# Fitting a minibinder to the strands and loops of an asparaginase

The starting design is an 84-residue minibinder with four helices, set against an asparaginase from Actinomycetes. The structures and binding effects described here all come from computation, not measurement.

The target sequence: MIDRRSLLRTGGTVALGAFGLATCACSPTAGAQNPSPTTASAGATSGVIRVELQRTEAPFTGFEIIQTRFEIPVGQASGRHSHDGGKEVGYIIQGDVLMEFDDRPPLRLKSGDPFLIPTGVVHNARNVGTVQTMMLSTYCIDASKPLVTPH

The starting binder: DAEEDRARYQAMLENIRERVDELGVGKKGEEIEEFIAFGAFRSAERMLEKLADDPRVSPEDRARARELLRELEELQREGREMLQ

Binder helices 1 and 4 lie against the target's strands, with Tyr9 resting on target Ile49 and Leu83 on target Val51. Helix 2 sets Phe35 against target Pro146, and Phe38 among target Gly79, His81, Val148 and Pro150. Helix 3 faces target Arg55 and Ala143.

Each candidate is built on the template, the best design so far, and compared with it. Replacements are always in the binder.

## Helices 1 and 3

Compare the template with a candidate carrying alanine in place of Leu13: which is predicted to bind more tightly?

Result: The candidate, which becomes the template. Neither side chain keeps steady contact with the target, but the binder shifts. Its Gln10 trades a hydrogen bond to the backbone of target Gly47 for packing against Ile49, while its Met82 leaves Ile49. Binder Ala40 now rests on target Leu147, and binder Ser43 hydrogen-bonds to that leucine's backbone. The benefit seems indirect, perhaps a better seating of the helices.

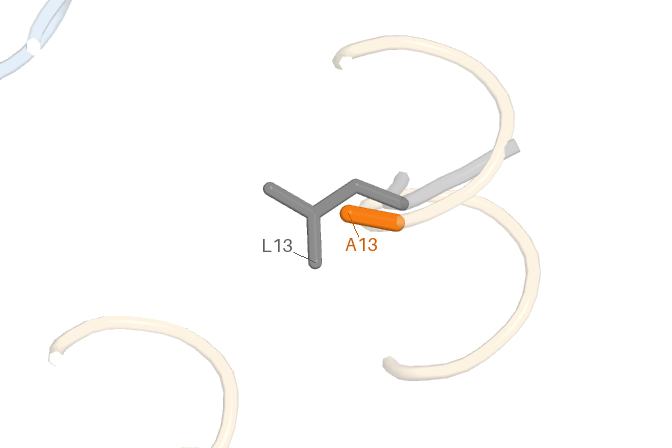
Alanine in place of Leu13, with the old binder laid onto the new pose, old side chain gray and new orange; target residues, blue in these close-ups, are too distant to draw. Each close-up shows one of several predicted models, with close polar atoms joined by dashes; the text counts only contacts that most of the models share.

Is predicted binding gained or reduced with threonine in place of Tyr9?

Result: Greatly reduced. The tyrosine covers target Ile49 and Val51 and hydrogen-bonds to the backbone of Arg50. With threonine, no reliable binding pose emerges. It keeps a hydroxyl, but is probably too short for either job.

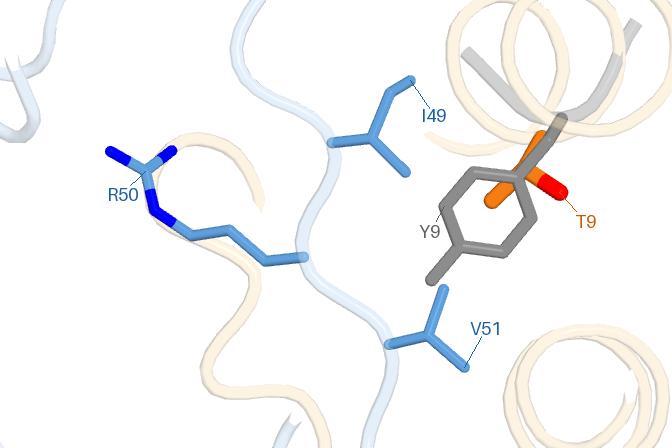
Threonine in place of Tyr9, overlaid on the template's pose beside target Ile49, Arg50 and Val51.

With glycine in place of Glu45, would the modelled complex be more or less stable?

Result: Much less stable. The salt bridge to target Arg55 is no longer possible, and the binder's placement becomes uncertain. Glycine also tends to loosen helices, so both charge and structure may contribute.

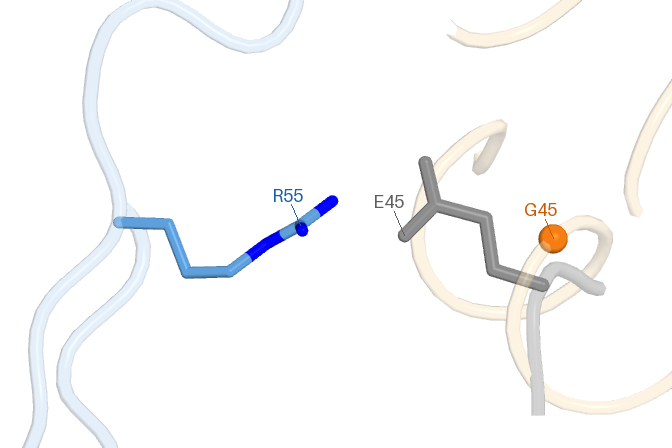
Glycine in place of Glu45, overlaid on the template's pose near target Arg55.

## Helix 2 and the surrounding contacts

Which is predicted to bind more tightly, the template or a candidate with tyrosine in place of Glu3, valine in place of Phe38 and lysine in place of Arg46?

Result: The template, by far. In it, Phe38 reaches target Gly43, Ala44, His81, Val148 and Pro150. In the shifted candidate, valine keeps only Val148 and adds a backbone hydrogen bond to target Arg50. Lysine retains the arginine's bond to the backbone of target Ala143 but loses its salt bridge to Glu64. Position 3 makes no lasting contact, so the other replacements are the likelier causes.

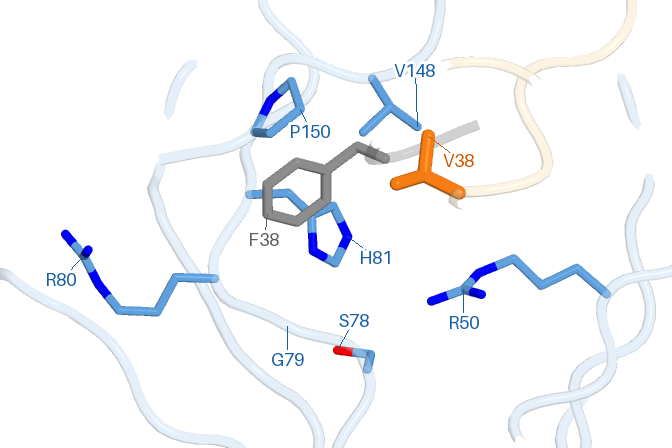
Valine in place of Phe38, with target Arg50, His81, Val148 and Pro150.

Is computed binding gained or reduced with arginine in place of Glu3, valine in place of Arg17 and isoleucine in place of Phe38?

Result: Sharply reduced. Isoleucine gives up the ring's packing and makes only a backbone bond to target Arg50. Binder Arg3 has no steady partner, and Val17 merely grazes the target. The binder moves, gaining some packing elsewhere, but its Tyr9 loses hold of target Arg50 and Val51. The missing ring is a plausible cause, though not an isolated one.

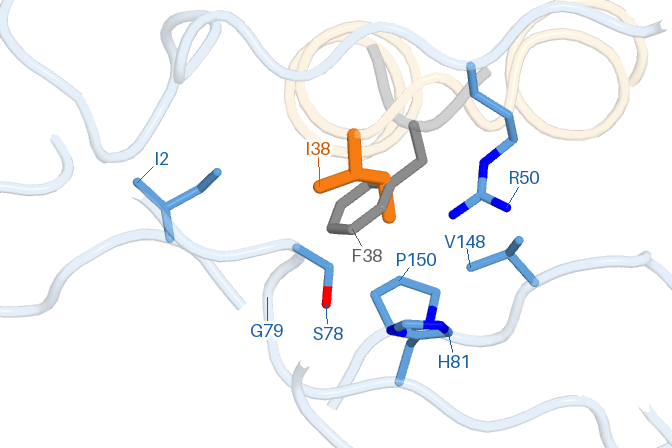
Isoleucine in place of Phe38, with target Arg50, His81, Val148 and Pro150.

Would phenylalanine in place of Tyr9, alanine in place of Gln10 and arginine in place of Gln76 make the modelled complex more or less stable?

Result: Far less stable, with no dependable pose. Phenylalanine lacks the hydroxyl that can bond to the backbone of target Arg50, and alanine offers Ile49 less surface. Arginine brings a like charge to where Gln76 hydrogen-bonds with target Arg55. Any of these could matter.

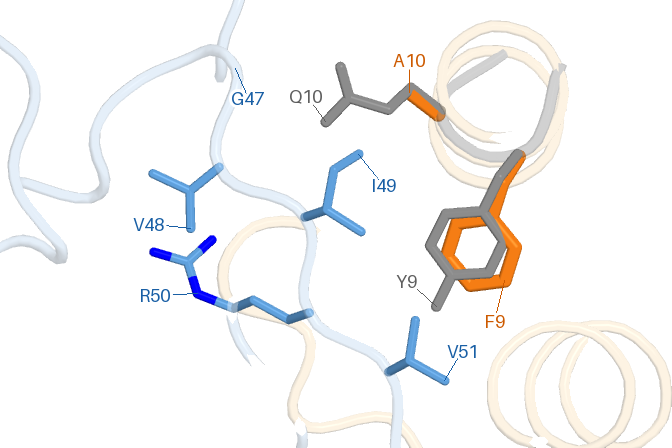
Phenylalanine in place of Tyr9 and alanine in place of Gln10, overlaid on the template's pose along target Gly47 to Val51.

Set the template against a candidate with glutamate in place of Gln10, leucine in place of Phe35 and phenylalanine in place of Gly79: which should bind more tightly?

Result: The template, by a wide predicted margin; the candidate finds no convincing fit. Glutamate puts a charge beside nonpolar target Ile49, and leucine removes the ring lying on target Pro146. A bulky group at binder position 79, which only brushes target Val51, could also crowd the interface.

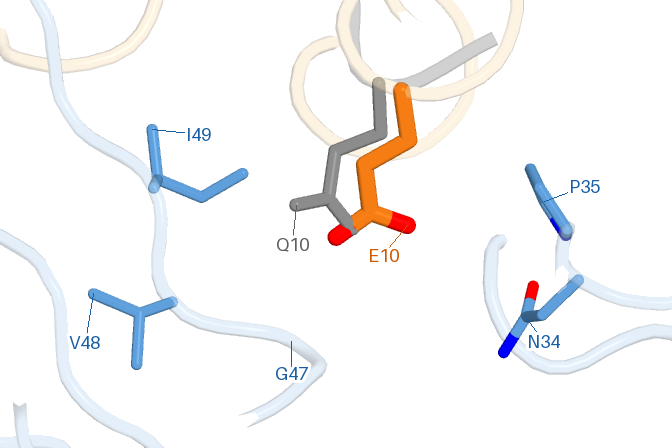
Glutamate in place of Gln10, overlaid on the template's pose near target Gly47, Val48 and Ile49.

Is predicted binding gained or reduced with arginine in place of Asn15, tryptophan in place of Phe35 and alanine in place of Asp53?

Result: Gained, and all three replacements join Ala13 in the template. Tryptophan keeps the packing on target Pro146 and adds a hydrogen bond to the backbone of Val148. Its ring NH can donate such a bond, which phenylalanine cannot. Positions 15 and 53 stay out of steady contact, though they may still share the credit.

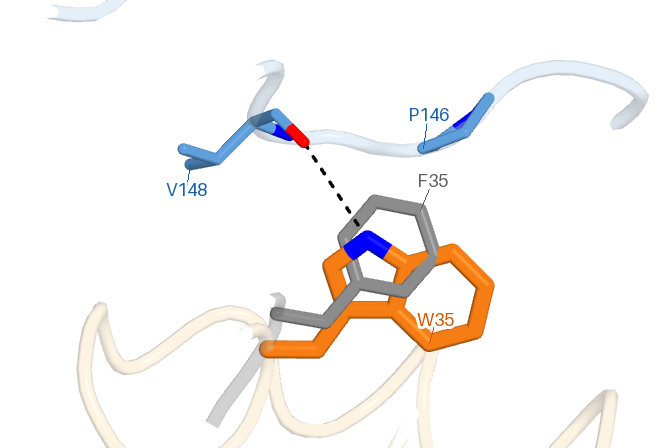
Tryptophan in place of Phe35, with target Pro146 and Val148.

With tyrosine in place of Asp21, isoleucine in place of Trp35 and threonine in place of Ser43, would the computed complex be more or less stable?

Result: Much less stable, and its arrangement is unresolved. Isoleucine supplies neither a ring for target Pro146 nor a side-chain donor for Val148. Threonine's extra methyl might disturb the serine's bond to the backbone of target Leu147. Binder Asp21 has no regular partner to lose.

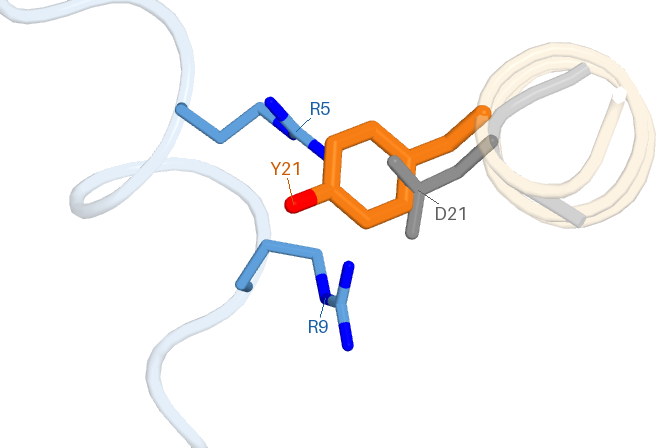
Tyrosine in place of Asp21, overlaid on the template's pose near target Arg5 and Arg9.

## The charged contacts and the target's Leu147 loop

Which is predicted to hold the target more tightly, the template or a candidate with alanine in place of Glu3, methionine in place of Arg46 and lysine in place of Arg80?

Result: The template. Methionine loses the salt bridge to target Glu64 and the backbone bond to Ala143, and the pose shifts. Lysine still lies against target Leu53, but drops the arginine's salt bridge to Glu52 and its bonds to the backbone of Glu52 and Leu53. Arginine's branched tip can serve several partners at once, which may be why charge alone does not preserve these contacts. Position 3 remains uninvolved.

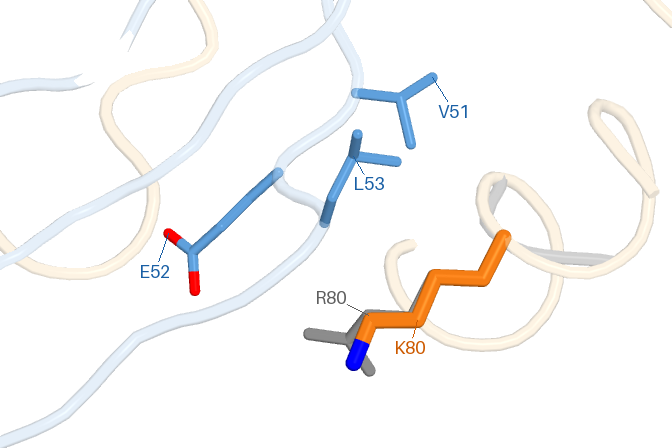
Lysine in place of Arg80, with the old binder laid onto the new pose beside target Val51, Glu52 and Leu53.

Is modelled binding gained or reduced with isoleucine in place of Ala40?

Result: Heavily reduced, leaving no trustworthy pose. The alanine sits in a binder loop, tucked against target Leu147 and Val148. The space probably cannot take a larger, branched side chain, even a nonpolar one.

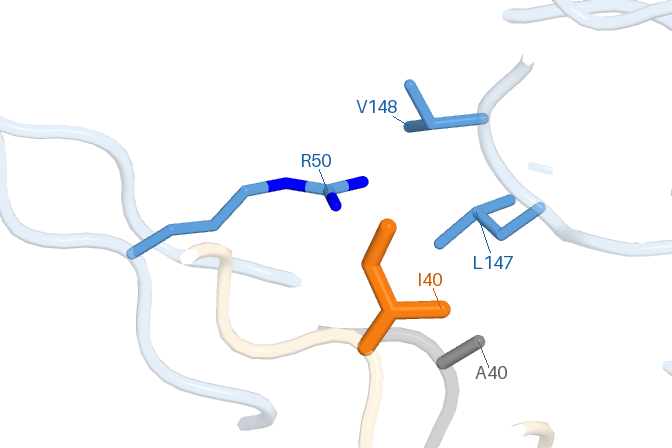
Isoleucine in place of Ala40, with target Arg50, Leu147 and Val148.

Would threonine in place of Phe38 leave the predicted complex more or less stable?

Result: Far less stable; the binder no longer docks convincingly. In this template the ring lies against target Gly79, His81, Val148 and Pro150. Small, polar threonine presumably cannot span them, and no other replacement shares the blame.

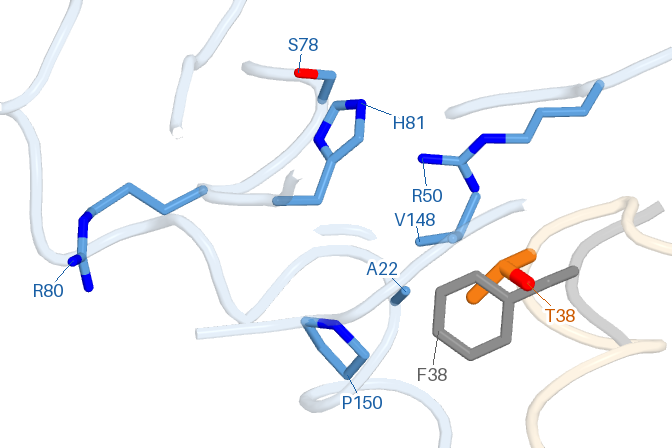
Threonine in place of Phe38, with target His81, Val148 and Pro150.

Compare the template with a candidate bearing phenylalanine in place of Gln10, glutamate in place of Arg42 and phenylalanine in place of Leu83: which binds more tightly in the prediction?

Result: The template, by far; the candidate's position is uncertain. Binder Arg42 sits near the like charge of target Arg55, so glutamate looks attractive. Yet that arginine also forms a salt bridge with target Glu64, which glutamate would repel. The new rings might also crowd target Ile49 and Val51, so the cause stays open.

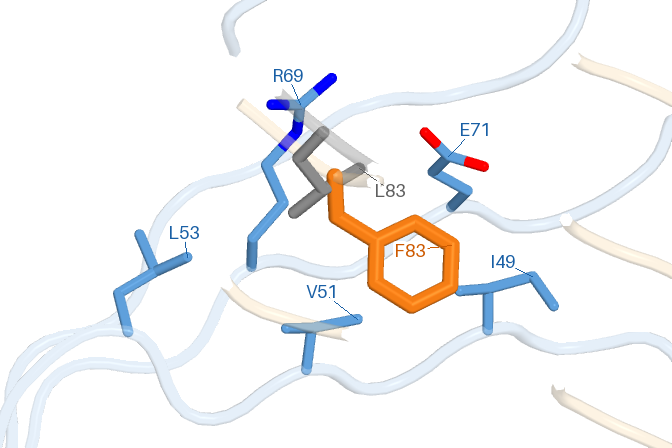
Phenylalanine in place of Leu83, overlaid on the template's pose near target Ile49, Val51 and Arg69.

## The target's His81 patch and the neighboring strands

Is computed binding gained or reduced with asparagine in place of Phe38?

Result: Greatly reduced. Asparagine touches target Val148 and makes a backbone bond to Arg50, but leaves Gly79, His81 and Pro150. Binder Gln76 also loses its bond to target Arg55. As with valine and isoleucine, the backbone bond appears to be a poor exchange for a ring.

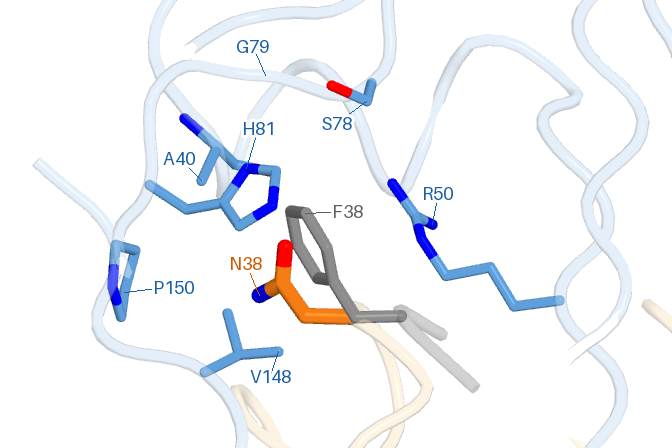
Asparagine in place of Phe38, with target Arg50, Gly79, His81, Val148 and Pro150.

With asparagine in place of Arg17, aspartate in place of Glu30 and histidine in place of Glu45, would the modelled complex be more or less stable?

Result: Much less stable, without a settled pose. Binder Arg17 has no steady contact and Glu30 only skims target Arg4. Histidine, however, removes the negative charge paired with target Arg55. That fits the glycine result, although the replacements are not separated here.

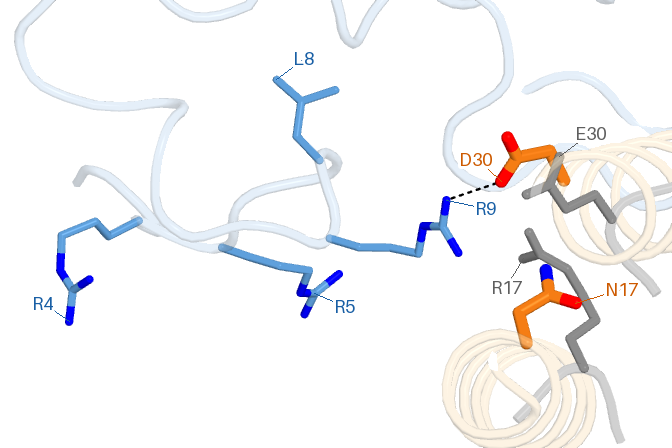
Aspartate in place of Glu30 and asparagine in place of Arg17, with target Arg4, Arg5, Leu8 and Arg9.

Which is predicted to bind more tightly, the template or a candidate with tyrosine in place of Phe38?

Result: Neither; they look about equivalent, and the template stays. Tyrosine loses target Gly79 but still covers His81, Val148 and Pro150, and its hydroxyl adds no hydrogen bond to the target. The aromatic ring appears to be what counts.

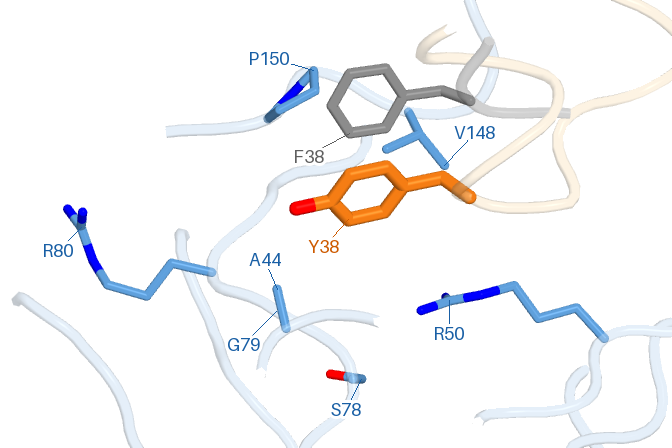
Tyrosine in place of Phe38, with target Gly79, Val148 and Pro150.

Is predicted binding gained or reduced with valine in place of Phe41?

Result: Steeply reduced, with no reliable docking. The phenylalanine makes only glancing contact with target Arg50, Glu52 and Arg55, which hardly explains the loss. It may support the binder's own fold, and valine is also less comfortable in a helix.

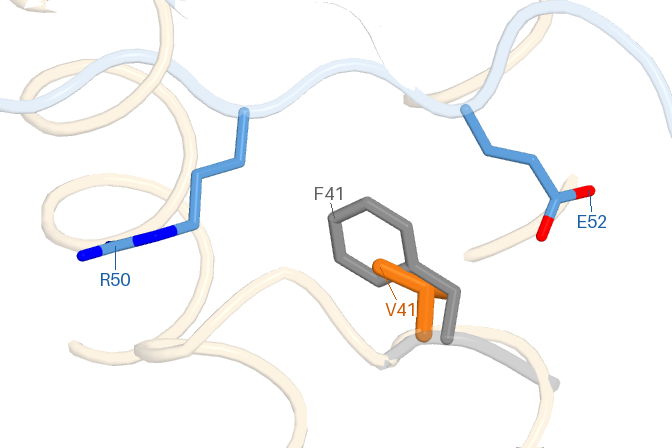
Valine in place of Phe41, overlaid on the template's pose near target Arg50 and Glu52.

Would phenylalanine in place of Arg6, alanine in place of Arg46 and glutamine in place of Leu83 make the computed complex more or less stable?

Result: Far less stable, and no clear pose emerges. Replacing the arginines removes the salt bridges to target Glu71 and Glu64, while glutamine puts a polar group where leucine rests against target Val51 and Arg69. Their separate costs are unknown.

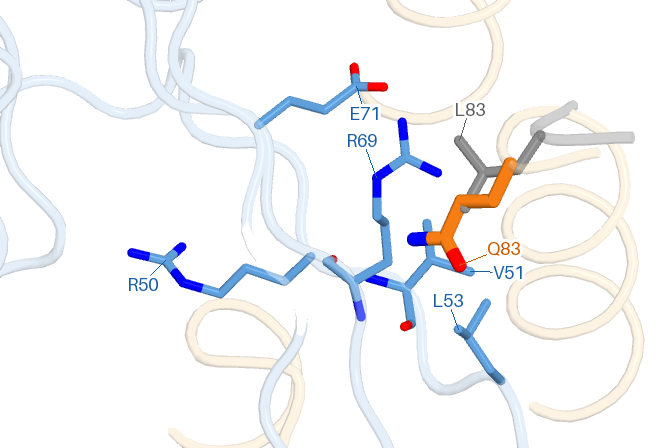
Glutamine in place of Leu83, overlaid on the template's pose near target Val51, Leu53 and Arg69.

## What this target asks of a binder

The best design carries Ala13, Arg15, Trp35 and Ala53. It is predicted to bind far better than the start, and its interface is modelled with confidence.

Its sequence: DAEEDRARYQAMAERIRERVDELGVGKKGEEIEEWIAFGAFRSAERMLEKLAADPRVSPEDRARARELLRELEELQREGREMLQ

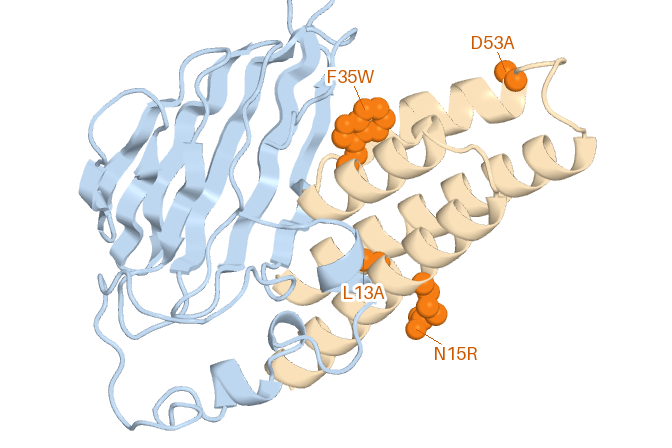
The final complex, with the target pale blue, the binder pale orange and side chains that differ from the start as orange spheres.

The predictions favor aromatic side chains at the main packing sites. Binder Tyr9 covers target Ile49 and Val51 while bonding to the backbone of Arg50. Position 38 takes phenylalanine or tyrosine against target His81, Val148 and Pro150. Binder Trp35 suits target Pro146 and the backbone of Val148, though it is never tested alone. Close by, the models prefer a small residue at 40 and phenylalanine at 41, and farther back, alanine over leucine at 13.

Around this packing, they favor matched charges, most directly binder Glu45 opposite target Arg55. Candidates with several replacements also suggest keeping binder Arg42 and Arg46 for target Glu64, Arg6 for Glu71, Arg80 for Glu52, and Leu83 against Val51.

The changes to avoid, on these predictions, are shrinking the aromatic side chains, adding bulk at binder position 40, and removing the charges that pair with the target.